# Side-chain swaps in an antibody Fv against a fungal short-chain dehydrogenase

The site on this short-chain dehydrogenase from Hypocreales posed a problem of mixed chemistry. Acidic and basic side chains lay among small hydrophobic ones on a largely helical surface, so a binder had to accommodate both charges while covering the nonpolar groups between them. All structures and binding changes described here were computed, and none was measured.

Target sequence: MPGISPIVLILGAGPKVGLPTAKAFASRGYKVAVAARSLNEADSTDSQLNIKSDFANPDDVVNAFVKVKRELGIPSVVIYNGMS

Starting Fv: VH: QVQLKQSGPGLVQPGGSLSITCTVSGFSHTSYKDHWVRQSPGKGLEWLGVISSNGSTTYNTPFTSRLSINKDNSKSQVFFKMNSLQSNDTAIYYCARAEARLQRSFTYWGQGTLVTVSA VL: DIQMTQSPVILSVSPGERVSFSCRASQSVYSLLHWYQQRTNGSPRLLIKYASSLQSGIPSRFSGSGSGTDFTLSINSVESEDIADYYCQQDYSDTLTFGAGTKLELK

Structure prediction before any mutation:
């Protein structure tokens, strides 16, 4: 059976919700992408992709999906964690 | 402070190979992608490809058979090689970086390397 | 590949005039569109990111607008240092593509 790592994209990740959620999915074998305003993209690792995003701009959502698809693949889970 | 410095201009005979070194300085030691773009009279600005910090590459389709991008992270150097050059490959070749790893809005450009393929 | 069509090929204006550059994509690129300036013998210089976000260090006389397929770069009062070629670049598809450019010259 071919191995397929599932992919989660977390939109709007704060330290109280987004980081714990990212860790929970990573512990279940997910590749994780997190998109939020305060992220440092330089802190990205092979197991967690950080995308600096401001969802007051709706096209930042499109940009996040395009980046995740390019780097990891199509996410099977998307979590939207708040509004602009 | 941030600089991308390219090796000097080249004269290449038809069928020959092109090699350019891009040396990067002034960046924090974070994960960046190194892009290559050329500018020719016939086709204008063309994106050629990209190498990630881990060595993974993506090449623009017309160049996949003759383009090779490599890097040495310890020396902050990126190596661009293209084979089988013809006259329409005469162009200015640039290395470029964005502000962040996943962006493709190029804030930083090398000075360009003029490559002339003699007739 | 997404084709980027810039018009006109050449803009001739007097100092102090307002000028606009047009860029059209062959399909929607949303707002994933960047603008560059290139002076003679220089490398491209990023002006506008994501259709309308002014890059740090770029004078406020530059602005960008549009989304989808139709985009505009504007200079509200042209200065002599603005003599250059101007390029749009889409950032939506896997393969980046650029427009052929518009040359700005002074009358």
């Amino acid at each position: 059976m071919p191995g397929i790592s599932p992919i989660v994209l977390i939109l709007g990740a704060g330290p109280k919700v987004g980081l714990p959620t990212a860790k929970a999915f990573a512990s279940r074998g997910y590749k994780v992408a997190v998109a939020a305003r305060s992220l440092n993209e330089a802190d990205s690792t092979d197991s967690q992709l950080n995308i600096k995003s401001d969802f007051a701009n709706p096209d930042d959502v499109v940009n996040a999906f395009v980046k995740v698809k390019r780097e990891l693949g199509i996410p099977s889970v998307v979590i939207y964690n708040g509004m602009s | 402070q941030v600089q991308l410095k390219q090796s000097g201009p080249g004269l290449v005979q038809p069928g020959g190979s092109l090699s350019i070194t891009c040396t990067v300085s002034g960046f924090s030691h974070t994960s960046y992608k190194d892009h290559w773009v050329r500018q020719s009279p016939g086709k204008g600005l063309e994106w050629l490809g990209v190498i990630s910090s881990n060595g993974s590459t993506t090449y623009n389709t017309p160049f996949t058979s003759r383009l090779s991008i490599n890097k040495d992270n310890s020396k902050s150097q990126v190596f661009f090689k293209m084979n089988s050059l013809q006259s329409n490959d005469t162009a200015i070749y640039y290395c470029a970086r964005a502000e962040a790893r996943l962006q493709r809005s190029f804030t930083y450009w090398g000075q360009g390397t003029l490559v002339t393929v003699s007739a | 590949d997404i084709q980027m069509t810039q018009s006109p090929v050449i803009l001739s204006v007097s100092p102090g005039e307002r000028v606009s550059f047009s860029c059209r994509a062959s399909q929607s690129v949303y707002s994933l569109l960047h603008w560059y300036q290139q002076r003679t013998n220089g490398s491209p210089r990023l002006l506008i990111k994501y259709a309308s976000s002014l890059q740090s260090g770029i004078p406020s006389r530059f602005s960008g607008s549009g989304s989808g397929t139709d985009f505009t770069l504007s200079i509200n009062s042209v200065e002599s240092e603005d003599i250059a070629d101007y390029y749009c670049q889409q950032d939506y598809s896997d393969t980046l593509t650029f427009g052929a450019g518009t040359k700005l010259e002074l009358k």

Numbering is sequential along each chain, not by an antibody scheme. Binder residues are marked VH or VL, and unmarked residues belong to the target. Each variant was compared with the working design, the best obtained up to that point.

## VH Q103W

The predicted grip of the VH Q103W variant neither tightened nor loosened. VH Gln103 had only grazed Lys67, whereas tryptophan lay against Glu41 and hydrogen-bonded to it. These contacts brought no evident benefit, and the swap was not kept.

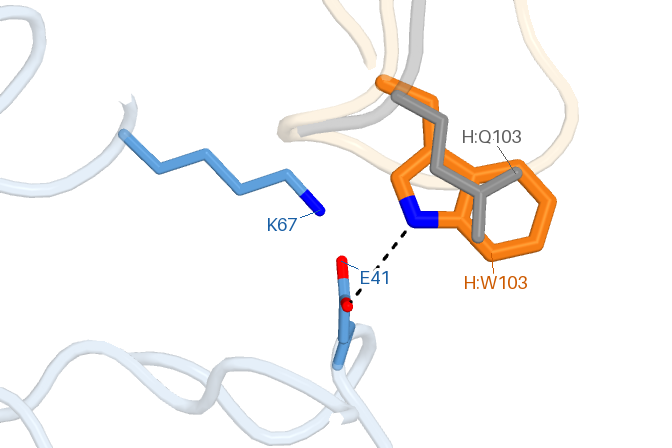
VH Q103W with Glu41 and Lys67, the old side chain in gray, the new in orange and target residues in blue. Throughout, dashed lines are the polar contacts of just the one model drawn; the text goes by what most predictions agree on, which may be fewer bonds.

## VL Y92N/D94Q

In the model, VL Y92N/D94Q appeared to bind less tightly than the working design. VL Tyr92 had covered Val66, and VL Asp94 had brushed Arg70. The variant could not be placed reliably, so losing the aromatic ring was only one possible cause.

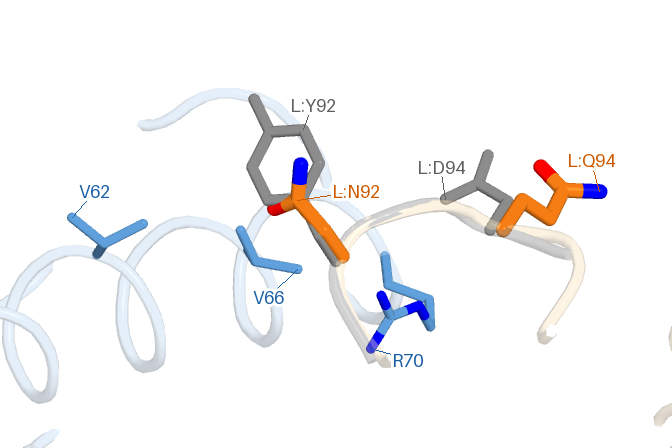
VL Y92N/D94Q laid onto the earlier pose, with Val62, Val66 and Arg70.

## VL S31R

Prediction placed VL S31R below the working design. VL Ser31 had nestled against Asp59, with both backbone and side-chain hydrogen bonds. Arginine offered a complementary charge but gave no dependable pose, perhaps because it was too long for this close fit.

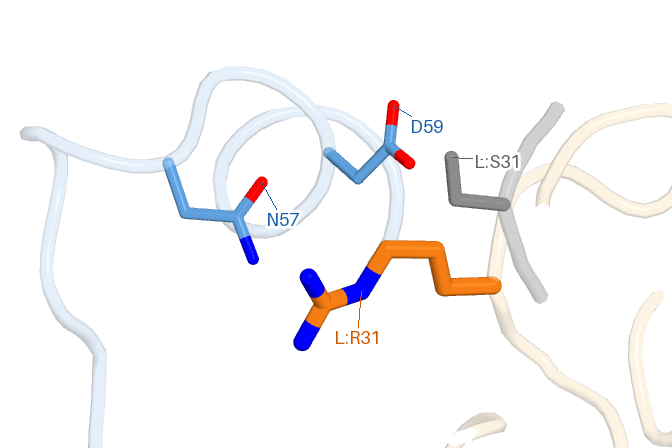
VL S31R with Asn57 and Asp59.

## VH R104W

Following VH R104W, the Fv was predicted to bind more strongly. VH Arg104 had pressed against Arg70, bringing two positive charges together. Tryptophan kept the contact, presumably relieving the repulsion and offering an aromatic face suited to a guanidinium group. VL Asp91 and VL Ser93 also gained backbone hydrogen bonds to Arg70, and VL Tyr30 reached Asp59. This variant became the working design.

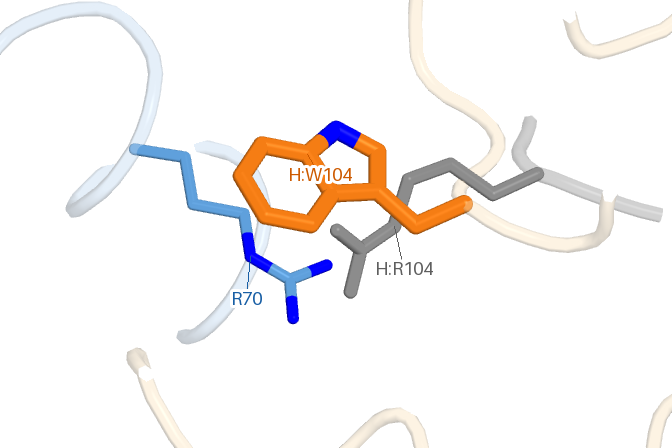
VH R104W with Arg70.

## VL Y50K

VL Y50K yielded a looser predicted binder. VL Tyr50 had scarcely reached Asn63, while lysine formed a salt bridge with Asp60. VL Ser67 gained a hydrogen bond to Asp59, and the salt bridge to Arg70 passed from VL Asp91 to VL Asp94. These contacts did not readily explain the decline.

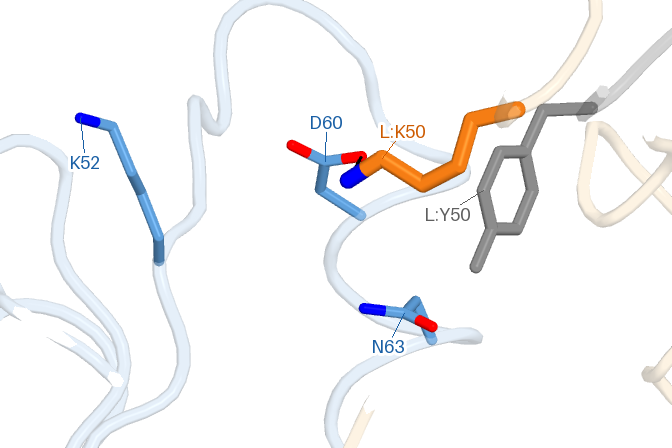
VL Y50K with Lys52, Asp60 and Asn63.

## VL Y30T/S93D

The modelled grip of VL Y30T/S93D loosened. VL Thr30 still touched Asp59 and hydrogen-bonded to Asn63, but gave up the tyrosine's contact with Val62. VL Asp93 retained the backbone bond to Arg70. VL Ser31 lost both bonds to Asp59, and VH Leu102 left Lys67. These losses may have mattered, but neither swap could be blamed individually.

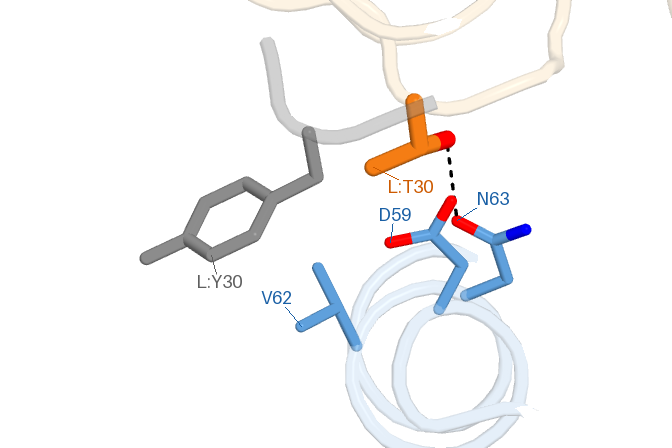
VL Y30T with Asp59, Val62 and Asn63.

## VH W104H with VL D91T

This pair was expected to bind far less tightly than the working design. It removed both the tryptophan resting on Arg70 and the aspartate forming a salt bridge with it, and no reliable pose emerged. Arg70 probably needed such partners, although their contributions could not be separated.

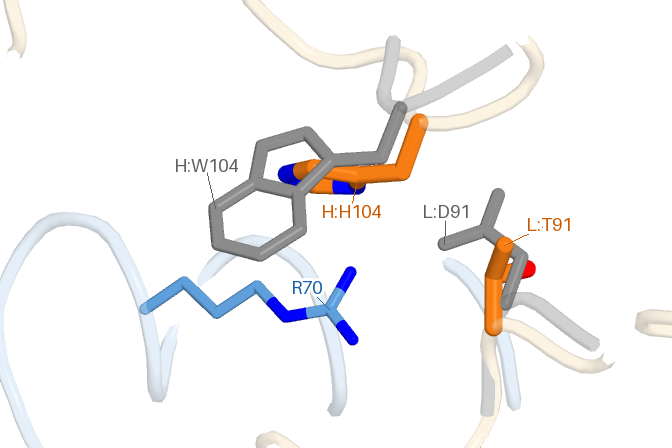
VH W104H and VL D91T with Arg70.

## VL Y92E

The calculation put VL Y92E far below the working design. VL Tyr92 had by then covered both Val62 and Val66, and the glutamate variant had no trustworthy pose. A carboxylate is costly to bury against valines, so this result, like the earlier asparagine variant, suggested a need for a broad nonpolar surface.

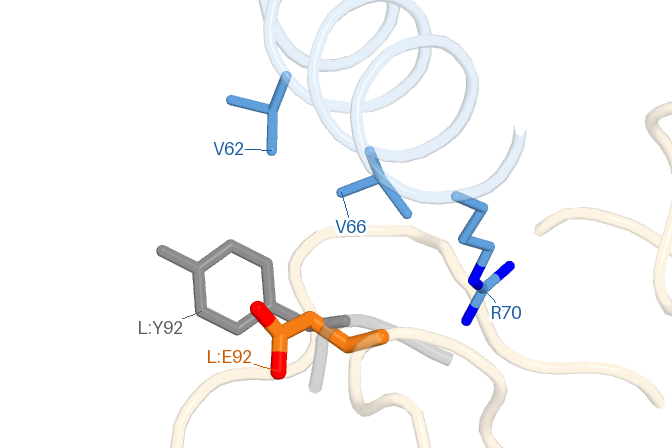
VL Y92E with Val62, Val66 and Arg70.

## VL D91G/S93E

After VL D91G/S93E, predicted binding was weaker. Both positions kept their backbone bonds to Arg70, but glycine lost the salt bridge and glutamate did not replace it. That loss, the added flexibility or the new acid could each have contributed.

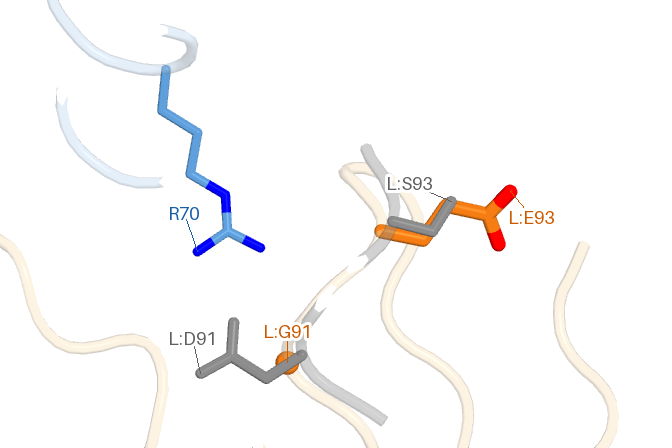
VL D91G/S93E with Arg70.

## VL S93K

VL S93K gave a predicted binder about equivalent to the working design and was not kept. Like serine, lysine bonded to Arg70 through its backbone, which probably explained the tolerance. VL Asp94 also gained a salt bridge to Arg70.

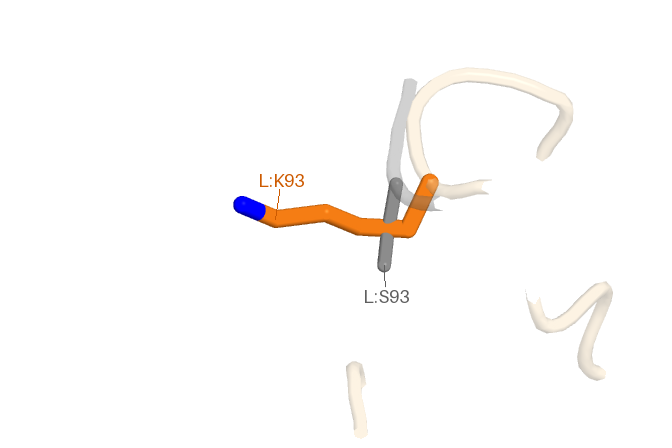
VL S93K, with no target residue close enough to be drawn.

## VL Y30F

The computed grip of VL Y30F was essentially unchanged. Phenylalanine lay against Asp59 and Val62 just as tyrosine had, implying that the hydroxyl added little. The working design retained tyrosine.

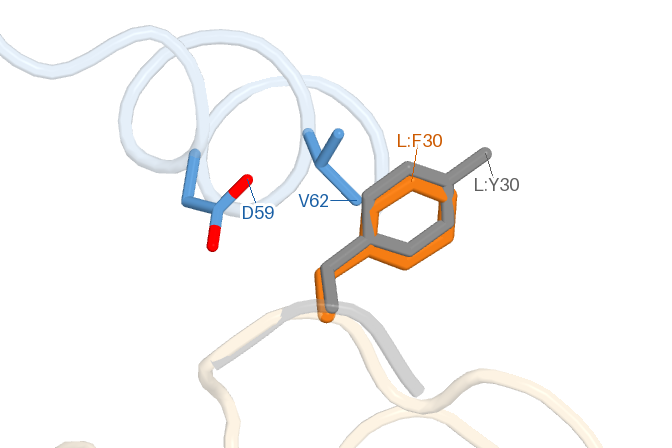
VL Y30F with Asp59 and Val62.

## VH L102H

On its own, VH L102H was expected to bind more tightly than the working design. VH Leu102 had touched Glu41, Lys67 and Glu71. Histidine preserved those contacts, reached Leu49 and hydrogen-bonded to Glu41 and the Asn50 backbone. A ring able both to pack and to form hydrogen bonds plausibly suited this partly polar pocket.

Nearby, VH Ala100 met Glu41, and VH Arg101 met Ser44 and Thr45. The swap was carried forward, although it cost the contact of VL Tyr92 with Val62 and the salt bridges from VL Asp91 to Arg70 and VL Asp94 to Lys69.

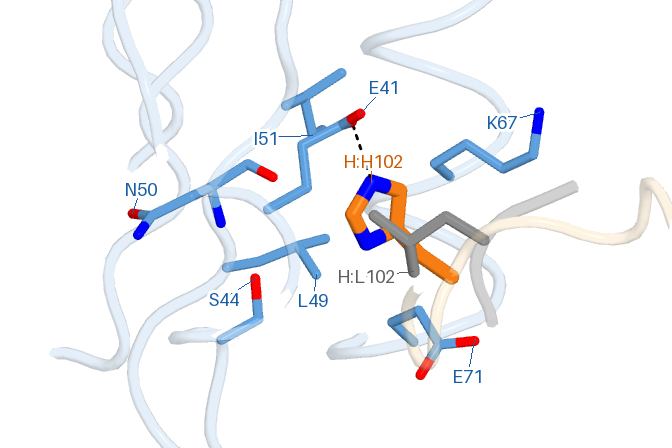
VH L102H with Glu41, Leu49, Asn50, Lys67 and Glu71.

## VL D91E

Modelling placed VL D91E about level with the working design. VL Asp91 was now paired with Lys67, and the longer glutamate bridged both Lys67 and Arg70. VL Tyr50 exchanged its contact with Asn63 for a hydrogen bond to Lys67. Either acid seemed adequate, and aspartate stayed.

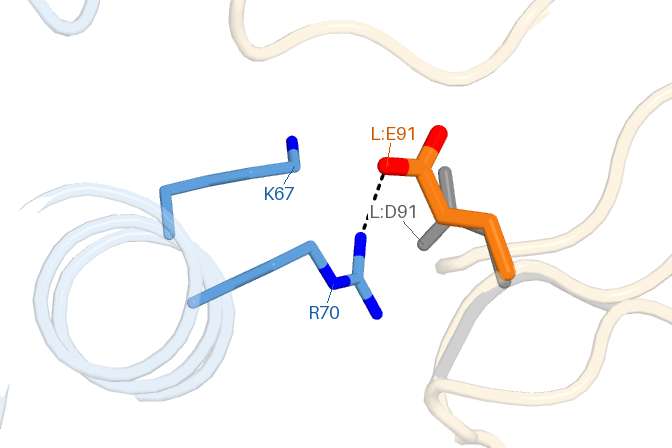
VL D91E with Lys67 and Arg70.

## VL D94A

With VL D94A, the Fv bound more weakly in the model. VL Asp94 had formed a salt bridge with Arg70, whereas alanine made no lasting contact. VL Tyr92 regained Val62 but lost a backbone bond to Arg70, and VL Tyr50 left Asn63. The acid probably helped hold this loop against Arg70.

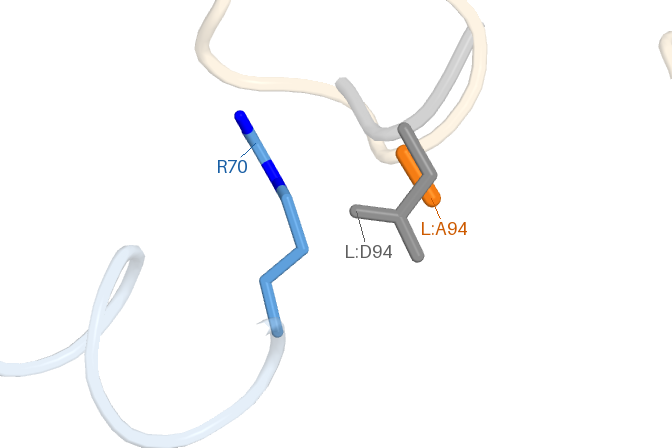
VL D94A with Arg70.

## VL Y30M/Y50D

VL Y30M/Y50D produced a looser predicted binder. VL Met30 maintained contact with Asp59 and Val62, but VL Asp50 lost the tyrosine's hold on Asn63. Despite new VH contacts with Ala42 and Asp46, VH His102 packed less extensively and VL Ser31 lost its backbone bond to Asp59. Together with VL Y50K, this hinted that VL position 50 preferred tyrosine to a charge, though the methionine may have shared responsibility.

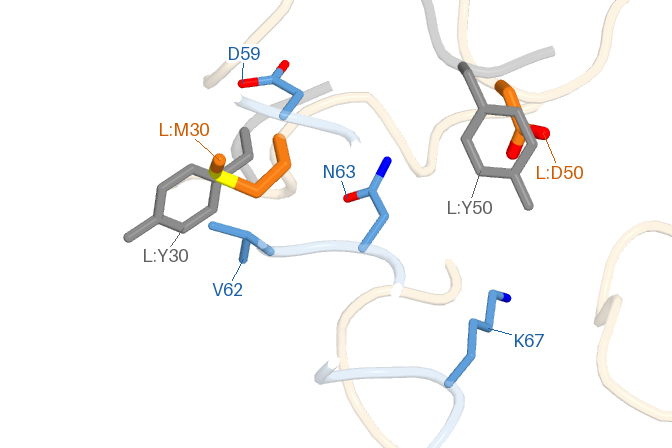
VL Y30M/Y50D with Asp59, Val62, Asn63 and Lys67.

## VH Q103D with VL L32I

The predicted grip of this variant tightened. VL Ile32 lay against Asn63 and Val66, as leucine had. VH Asp103 gave up the glutamine's hydrogen bond to Glu41 and only skimmed Lys67. Elsewhere, VH His29 met Ala42, VH Asn54 bonded to Asp46 and VH His102 reached Ile51, while contacts with Thr45 and Asn50 and one backbone bond to Arg70 disappeared. The local contacts did not explain the gain, and neither swap could be credited alone. Both were kept.

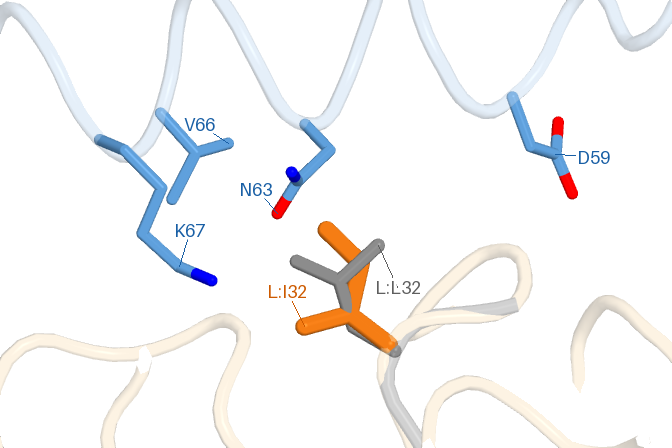
VL L32I with Asp59, Asn63, Val66 and Lys67.

## The resulting design

The best design combined VH L102H/Q103D/R104W with VL L32I. It had a confidently modelled interface and was predicted to bind far better than the starting Fv.

Final Fv: VH: QVQLKQSGPGLVQPGGSLSITCTVSGFSHTSYKDHWVRQSPGKGLEWLGVISSNGSTTYNTPFTSRLSINKDNSKSQVFFKMNSLQSNDTAIYYCARAEARHDWSFTYWGQGTLVTVSA VL: DIQMTQSPVILSVSPGERVSFSCRASQSVYSILHWYQQRTNGSPRLLIKYASSLQSGIPSRFSGSGSGTDFTLSINSVESEDIADYYCQQDYSDTLTFGAGTKLELK

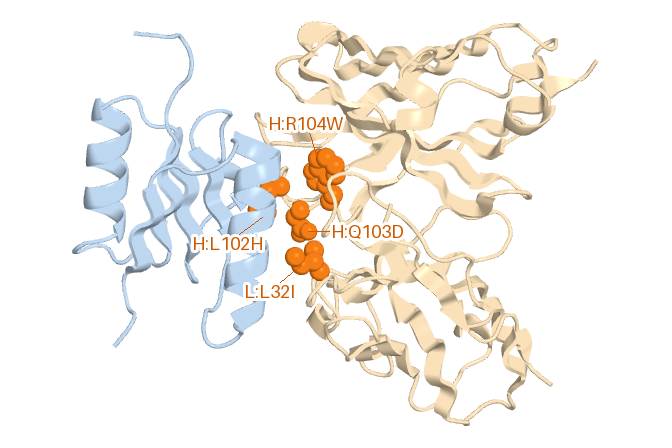
The final complex, with the target in pale blue, the binder in pale orange and side chains differing from the start as orange spheres.

## What the target asked of a binder

The predictions favored surrounding Arg70 and Lys67 with aromatic and acidic groups: tryptophan at VH 104, either acid at VL 91 and aspartate at VL 94. They also favored histidine at VH 102, between Glu41, Leu49 and Glu71, while VH Lys33 remained paired with Glu71.

Along the helix from Asp59 to Val66, the preferred arrangement was a small serine at VL 31, either tyrosine or phenylalanine at VL 30, and tyrosine at VL 50 and VL 92. Isoleucine at VL 32 and aspartate at VH 103 were supported only as a pair.

The models argued against arginine at VH 104 or VL 31, charge at VL 50 or VL 92, and removal of the acids near Arg70. An additional hydrogen bond or salt bridge did not by itself ensure tighter predicted binding.